Designing a minibinder for an ACT domain-containing protein

The target is an ACT domain-containing protein from an Elusimicrobiota bacterium.

Target sequence: MKRYLLTAAGRDRAGLVAAVSKTLFDNGCNLEDSAMTRLQGEFAVLVIFSGPAKVAGVERALRALGKKTGLAIHLKPLTAREARSPRNADNGVLVTVYGVDRPGIVHRVTALLAKAKVNITDLTTHRTAAPGTPSGYILYVEGEAPTGLAPAALETSLRAGVAELGVTLNVKPLATQAL

Starting binder: SRLPARLRDIIDYLAELGEDAERIRRFIAAVDRQYDRAPARRRILLAGLKESLEEQLSRVESGEDGDDPIERRYAEKERRIAIAIAETLADNNQ

Co-folded model of the target and the binder:
């Protein structure tokens, strides 16, 4: 079995996830990891899967899927090195940032996380319309912190680095169980 | 008010992977009742929690296959976000 990265993106509609997963399943593939999002009317998914060494059948099925769904689909075979993905989740952290929306929140927070050697594994933003107030902003970040960096110490450091932005920032341990 | 008790119920329900549309609707209503009384900073979190609960409600009502591994991974992420917002609201309710 070889490993591949599938990317698919396009206009969102009902049934896209089922179409992707069924196409892979019907062609002897095993889904190993995925990340999916819907942003307004757009859909995107990344899938790591293992499949047969003869990839031509999978490629044909994915091409047909792209035509049927309108998704732009790309398939990348992974080298043995790329397929060997070291995961270090010993010190997962969750960072939540919220306040009035203003330029630079994401950049400042992500720059501070990089300096702390936190590897960001997921980042989600919510821009909210709050009647009677300026637009609100919530930044939600999951990451892998270096072994021995306590969430409380990271929180203190991040809070100092964003103090002038007027946002509230909290750091908690990320749940220990892989989701 | 009753929102602090409701926040615990929301957190517990999401942690147990609850998918009862009527219960989710009641949670959304409870969040709405507190919105107008809340300070501006807290309104941001309440709006975010409402958006997350509405996304959960939409998935439950759509009947999407919960066993699909892509759907499951996405739902798990959305649940963690909702829990994080609700916990932040609960922590700030001093």
């Amino acid at each position: 079995m070889k490993r591949y990265l599938l990317t698919a993106a396009g206009r969102d509609r009902a049934g896209l996830v089922a179409a992707v997963s069924k196409t892979l399943f019907d062609n002897g593939c095993n889904l190993e990891d995925s990340a999916m999002t819907r942003l307004q009317g757009e859909f995107a998914v990344l899938v790591i899967f293992s499949g047969p060494a003869k990839v031509a059948g999978v490629e044909r099925a994915l091409r047909a899927l792209g035509k049927k769904t309108g998704l732009a689909i790309h398939l990348k075979p992974l080298t043995a090195r790329e397929a060997r993905s070291p995961r270090n989740a010993d010190n997962g952290v969750l960072v939540t940032v919220y306040g009035v929306d203003r330029p630079g929140i994401v950049h400042r927070v992500t720059a501070l996380l990089a300096k702390a050697k936190v590897n960001i594994t997921d980042l989600t933003t919510h821009r909210t319309a709050a009647p009677g107030t300026p637009s609100g902003y919530i930044l939600y970040v999951e990451g892998e912190a270096p072994t021995g960096l306590a969430p409380a110490a990271l929180e203190t450091s991040l809070r100092a680095g964003v103090a002038e932005l007027g946002v509230t920032l909290n750091v908690k341990p990320l749940a220990t169980q892989a989701l | 008010s009753r929102l602090p008790a409701r926040l615990r119920d929301i957190i517990d329900y999401l942690a147990e992977l609850g998918e009862d549309a009527e219960r989710i609707r009641r949670f959304i209503a409870a969040v709405d009742r507190q919105y107008d009384r809340a300070p501006a900073r807290r309104r941001i979190l309440l709006a975010g929690l409402k958006e997350s609960l509405e996304e959960q409600l939409s998935r439950v009502e759509s009947g999407e296959d919960g066993d699909d591994p892509i759907e499951r991974r996405y739902a798990e992420k959305e649940r963690r976000i909702a829990i994080a917002i609700a916990e932040t609201l609960a922590d700030n309710n001093q």

All structures and effects on binding here are a model's predictions, plausible guesses rather than measurements.

Step 1. The starting binder is the first reference. Its E71 touches target V17, K77 touches target D122, and R79 has no steady partner. What do the substitutions E71Y, K77Y and R79S do? Prediction: a large loss. The model cannot place this variant reliably, so no contacts explain the result, though removing a positive charge beside D122 may contribute.

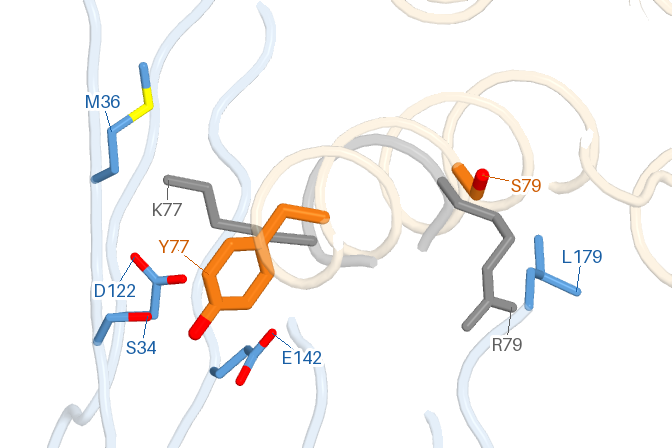
K77Y and R79S near target M36, D122 and E142, with old side chains gray, new ones orange and target residues blue. Here and below, any dashes link polar atoms that lie close in one sampled model; only those that persist from model to model count as bonds in the text.

Step 2. Binder L45 rests against target Y98, E51 grazes target H126 to T128, and K77 meets D122. How do L45A, E51K and K77R fare? Prediction: the variant ranks worse. R77 forms a salt bridge with D122, but A45 and K51 have no steady partners. Uncovering the Y98 ring may cost more than the bridge returns.

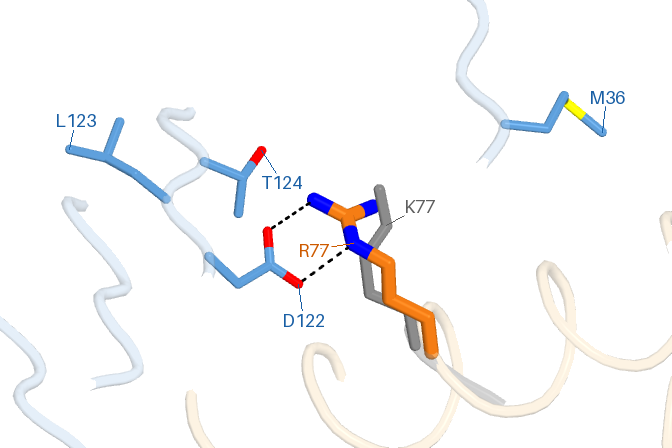
K77R with target M36, D122 and T124.

Step 3. Binder I44 lies against target G99, G136 and I138, A47 against T128, and K77 against D122. What follows from I44L, A47M and K77P? Prediction: a large loss, with no trustworthy binding position. Proline inside helix 4 probably disrupts its backbone hydrogen bonds, although the other substitutions may share the blame.

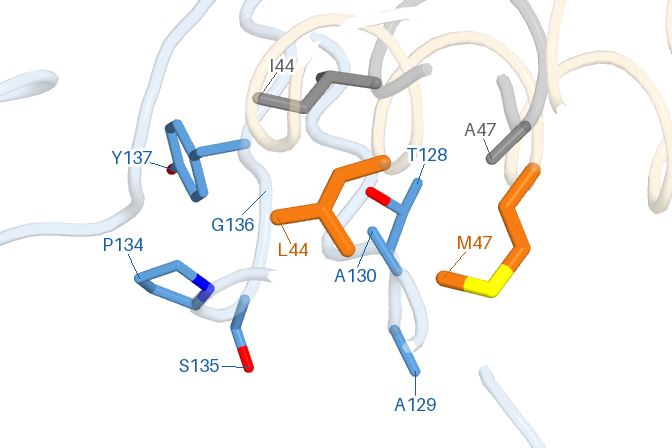
I44L and A47M, laid onto the reference's pose, near target T128, A129 and G136.

Step 4. Binder E51 skims the target around H126, E71 touches V17, and T88 touches Y98. What about E51D, E71N and T88D? Prediction: a gain, and this trio enters the reference. D88 keeps the Y98 contact, hydrogen-bonds to target T96 and N170, and forms a salt bridge with K172. N71 still meets V17, while D51 has no steady partner. An acid suits the polar, positive patch around K172, making T88D the likeliest contributor, though it is not tested alone.

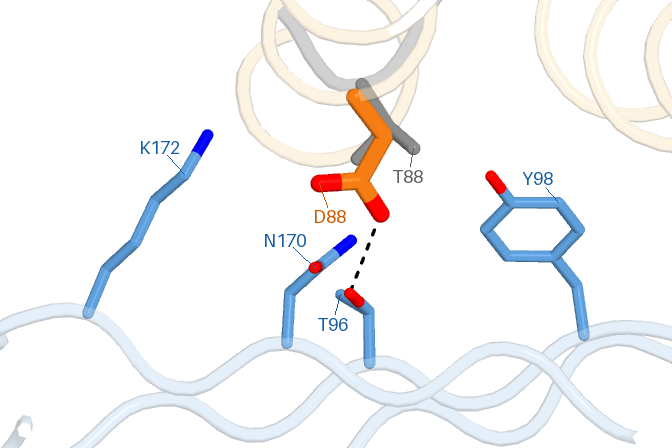
T88D with target T96, Y98, N170 and K172.

Step 5. Binder I44 covers target G99, G136 and I138, I70 nestles among V17, L31, M36 and V45, and I83 has no regular partner. How do I44A, I70L and I83L compare? Prediction: they rank far worse. A44 retains only G136, L70 trades M36 for V20, and L83 stays unengaged. Alanine probably leaves a gap, and leucine's different branching may fit the hydrophobic patch less well.

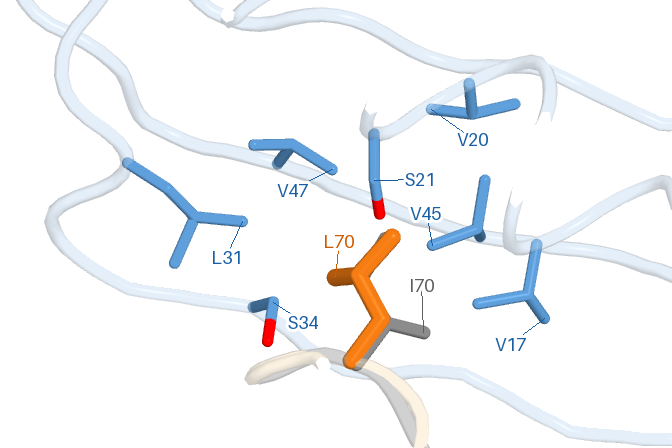
I70L with target V17, V20, L31 and V45.

Step 6. Binder N71 touches target V17, and E87 pairs with target K172. What happens with N71D and E87P? Prediction: a large loss. D71 stays against V17, but P87 hardly reaches K172, and binder D88 loses its bonds to K172 and T96 while gaining one to Y98. Proline plausibly distorts the helix that presents both acids.

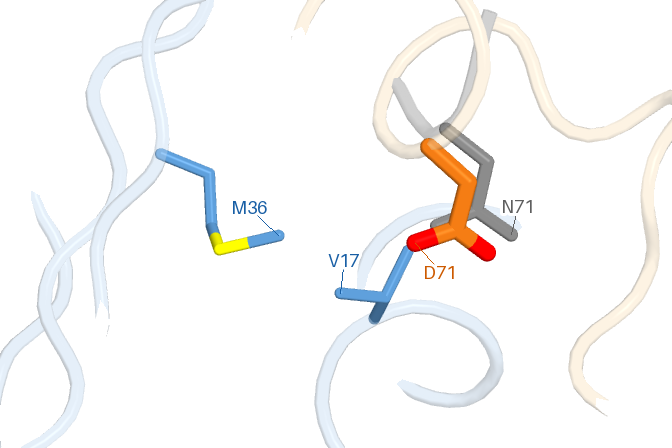
N71D with target V17 and M36.

Step 7. Binder N71 meets target V17, R73 pairs with D33, and D88 engages T96, Y98, N170 and K172. Do N71V, R73N and D88E change the ranking? Prediction: essentially no change, so the reference stays. V71 only brushes V17, N73 hydrogen-bonds to target S34, and E88 keeps just Y98 and N170. New hydrogen bonds may offset the lost salt bridges.

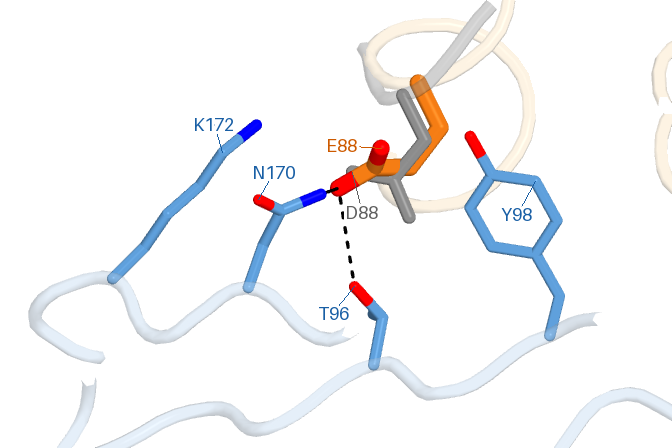
D88E with target T96, Y98, N170 and K172.

Step 8. In helix 3, binder I44 contacts target G99, G136 and I138, and L45 contacts Y98. What is the effect of I44E and L45Q? Prediction: a loss. E44 hydrogen-bonds to the target backbone at G99 and V100 but leaves G136 and I138. Q45 keeps Y98, while binder R41 loses Y98, G166 and T168. The new bonds probably do not repay partly burying a charge.

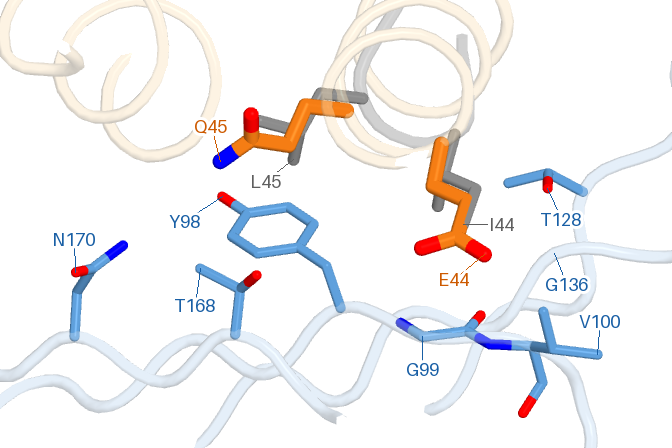
I44E and L45Q with target Y98, G99, V100 and G136.

Step 9. Binder G48 sits just within reach of target T128 and I138, loop residue D68 hydrogen-bonds to S21, and R73 pairs with D33. Where do G48D, D68N and R73Y lead? Prediction: the design ranks far worse, and its placement is uncertain. Aspartate may crowd the space that glycine leaves beside I138, but no reliable contacts confirm this.

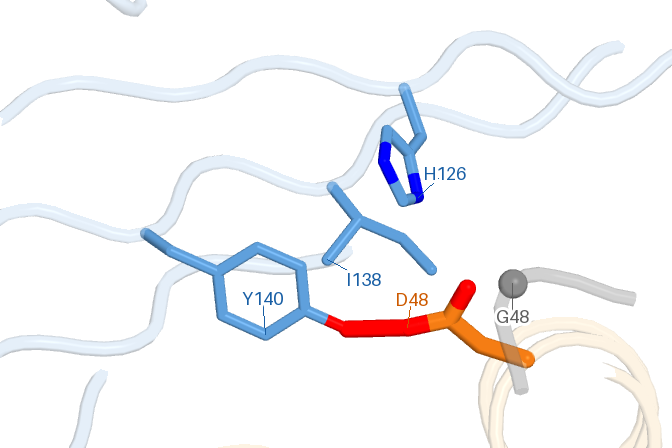
G48D near target H126, I138 and Y140.

Step 10. Binder R41 contacts target Y98, G99, G166 and T168, A47 touches T128, and I81 lies across T124 and Y140. What comes of R41E, A47G and I81L? Prediction: about level with the reference, which is kept. E41 holds Y98 and T168, G47 has only glancing contacts, and L81 keeps both partners. Since charge reversal is tolerated here, the positive charge at 41 seems dispensable.

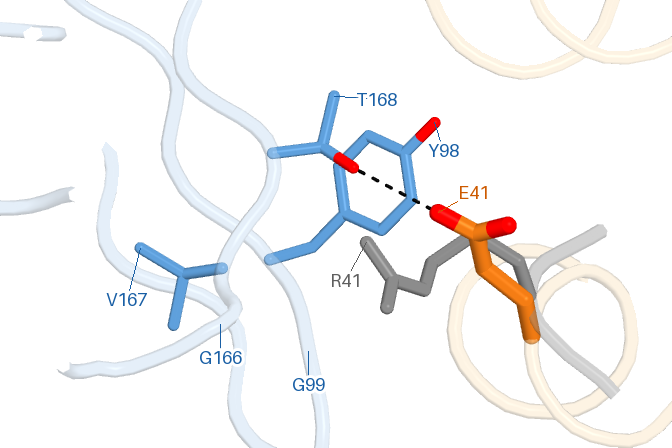
R41E with target Y98, G166 and T168.

Step 11. Binder L45 leans on target Y98, while S52 makes no lasting contact. How does the pair L45K and S52F rank? Prediction: better, and both join the reference. K45 still lies against Y98, and F52 meets target H126. Binder Y35 gains A130, I44 gains Y98, and D51 bonds to the A129 backbone, while R41 loses Y98, G166 and T168. Lysine's long carbon chain can stand in for leucine, and the added ring contact may help, but their shares cannot be separated.

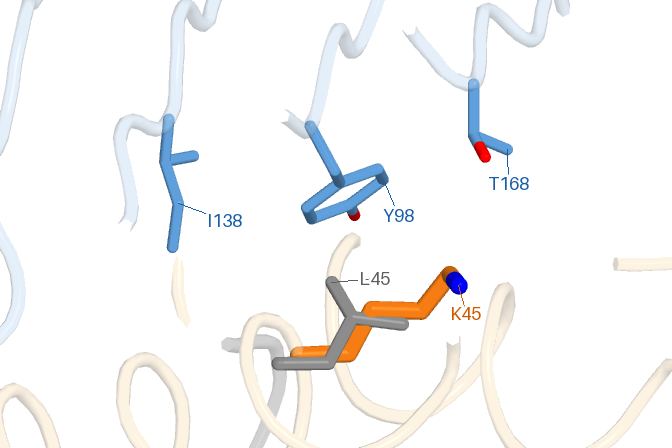
L45K with target Y98, I138 and T168.

Step 12. Binder A84 touches target Y140, E87 pairs with K172, and D88 bonds to T96, Y98, N170 and K172. What do A84L, E87D and D88E bring? Prediction: a loss. L84 additionally reaches target L94, T96 and K172, and both acids keep their salt bridges, though hydrogen bonds to N170 disappear. With D88E tolerated in step 7, crowding at 84 or the shorter acid at 87 is the likelier cause.

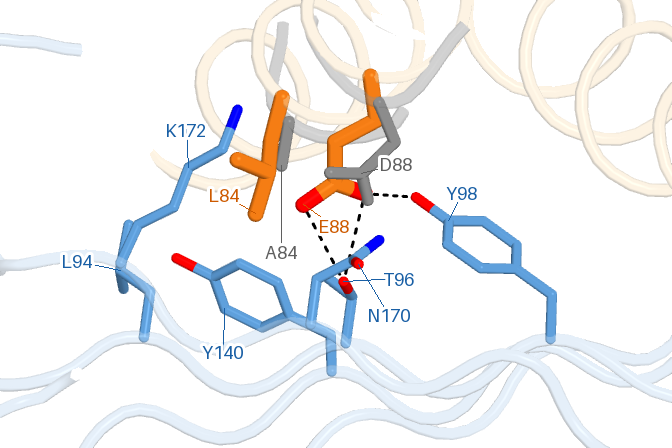
D88E and A84L with target L94, T96, Y140 and K172.

Step 13. Binder I85 touches target Y98, and D88 bonds to that tyrosine and to T96, N170 and K172. How do the aromatic substitutions I85Y and D88W perform? Prediction: they rank far worse. Y85 shifts to target I138, W88 keeps only Y98, and helix 3 loses contacts with G99, G136 and T128. The bulky rings apparently displace that helix while sacrificing the acid's polar bonds.

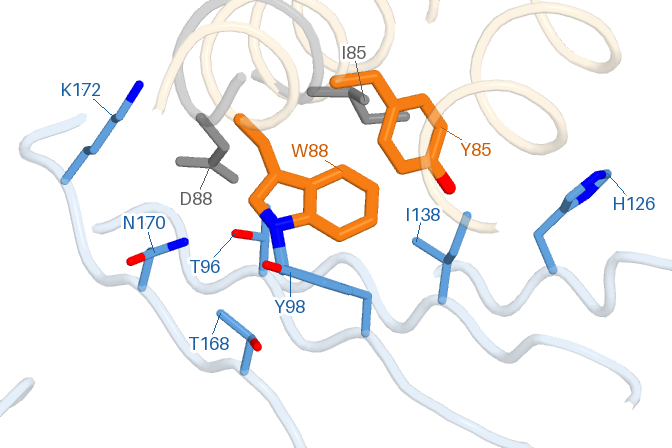
D88W and I85Y with target Y98, I138, N170 and K172.

Step 14. Binder I44 now contacts target Y98, G99 and G136, and D51 hydrogen-bonds to H126 and the A129 backbone. What results from I44S and D51P? Prediction: a large loss. S44 scarcely reaches Y98 and G99, and P51 touches H126 without either hydrogen bond. Serine is probably too small for the site, and proline may bend helix 3.

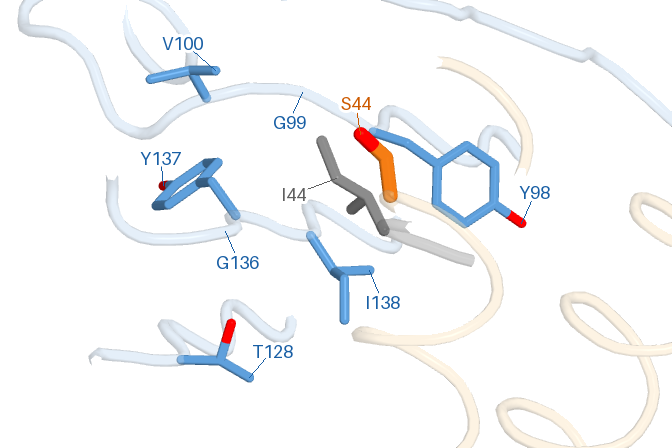
I44S with target Y98, G99 and G136.

Step 15. Binder K77 forms a salt bridge with target D122, and A84 rests on Y140. What do K77R and A84E do? Prediction: the pair ranks worse. R77 keeps D122 and adds T124 and Y140, while E84 pairs with K172 and reaches L94 and T96. However, binder Y35 loses A130, D51 loses A129, and D88 loses its T96 bond. The larger side chains may push the binder out of its close fit.

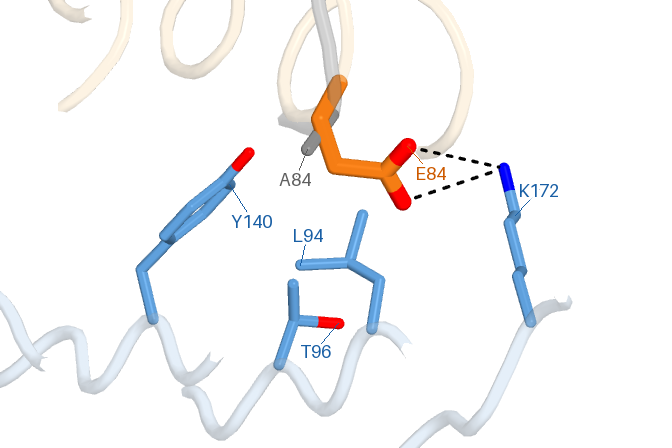
A84E with target L94, T96, Y140 and K172.

Step 16. Binder K45 and I85 both touch target Y98, and I81 spans T124 and Y140. How do K45R, I81L and I85V fare? Prediction: no appreciable change, and the reference stands. Each new residue keeps its predecessor's partners, suggesting that these positions accept similar chemistry in a slightly different shape.

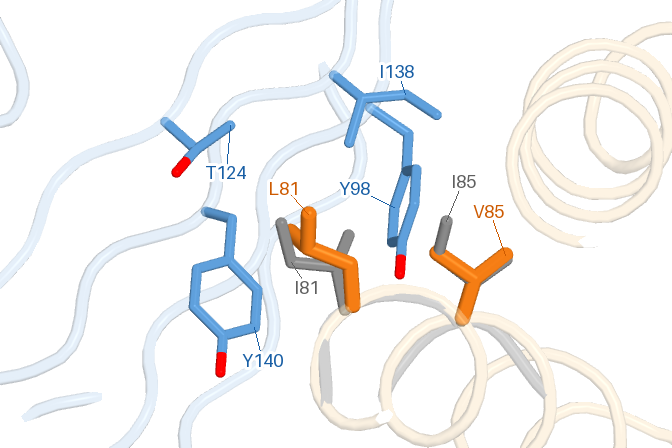
I81L and I85V with target Y98, T124 and Y140.

Step 17. Binder K45 lies along target Y98, R73 pairs with D33, and I81 covers T124 and Y140. What is expected of K45W, R73Y and I81T? Prediction: a large loss, with no dependable arrangement of the complex. Tryptophan may be too bulky and threonine too polar. R73Y also appears in step 9, but neither step isolates it.

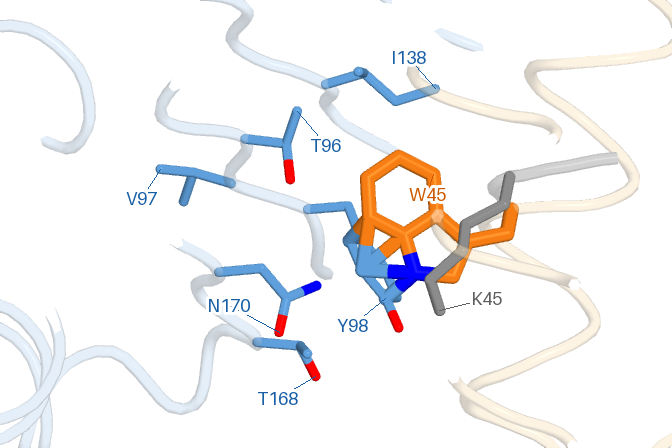
K45W near target Y98, I138 and T168.

The best design is the reference from step 11. It carries L45K, E51D, S52F, E71N and T88D, ranks far better than the start, and has a confidently predicted interface.

Final binder: SRLPARLRDIIDYLAELGEDAERIRRFIAAVDRQYDRAPARRRIKLAGLKDFLEEQLSRVESGEDGDDPINRRYAEKERRIAIAIAEDLADNNQ

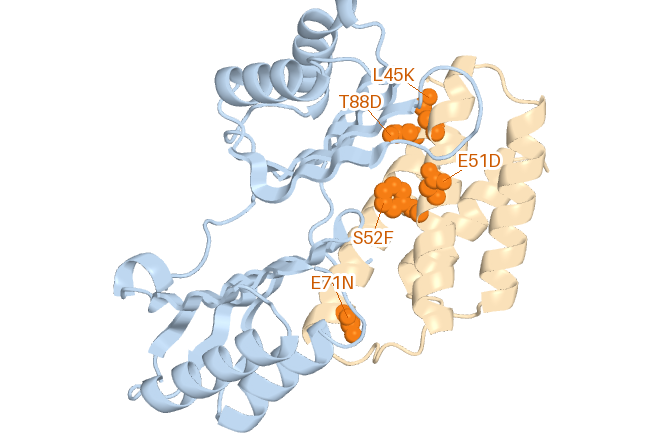
The final complex, with the target pale blue, the binder pale orange and the substituted side chains as orange spheres.

What does this target want? Since substitutions come in groups, preferences at single positions are inferences. On binder helix 3, the predictions favor isoleucine at 44 against target Y98, G99 and G136, and a long side chain such as lysine or arginine at 45 along Y98. Aspartate at 51 and phenylalanine at 52 suit the area around target H126.

On helix 4, they favor isoleucine at 70 in the target's V17, L31, M36 and V45 patch, aliphatic residues at 81 and 85 against Y140 and Y98, and a small alanine at 84. Binder R73, K77 and R80 complement target D33, D122 and E142, although asparagine can serve at 73. Acids at 87, 88 and 91 face target K172, with D88 also bonding to T96, Y98 and N170.

The predictions argue against prolines in these helices, small or charged residues at 44, enlargement at 84, and bulky rings at 45, 73, 85 or 88. Extra contacts seem to help only when the surrounding fit survives.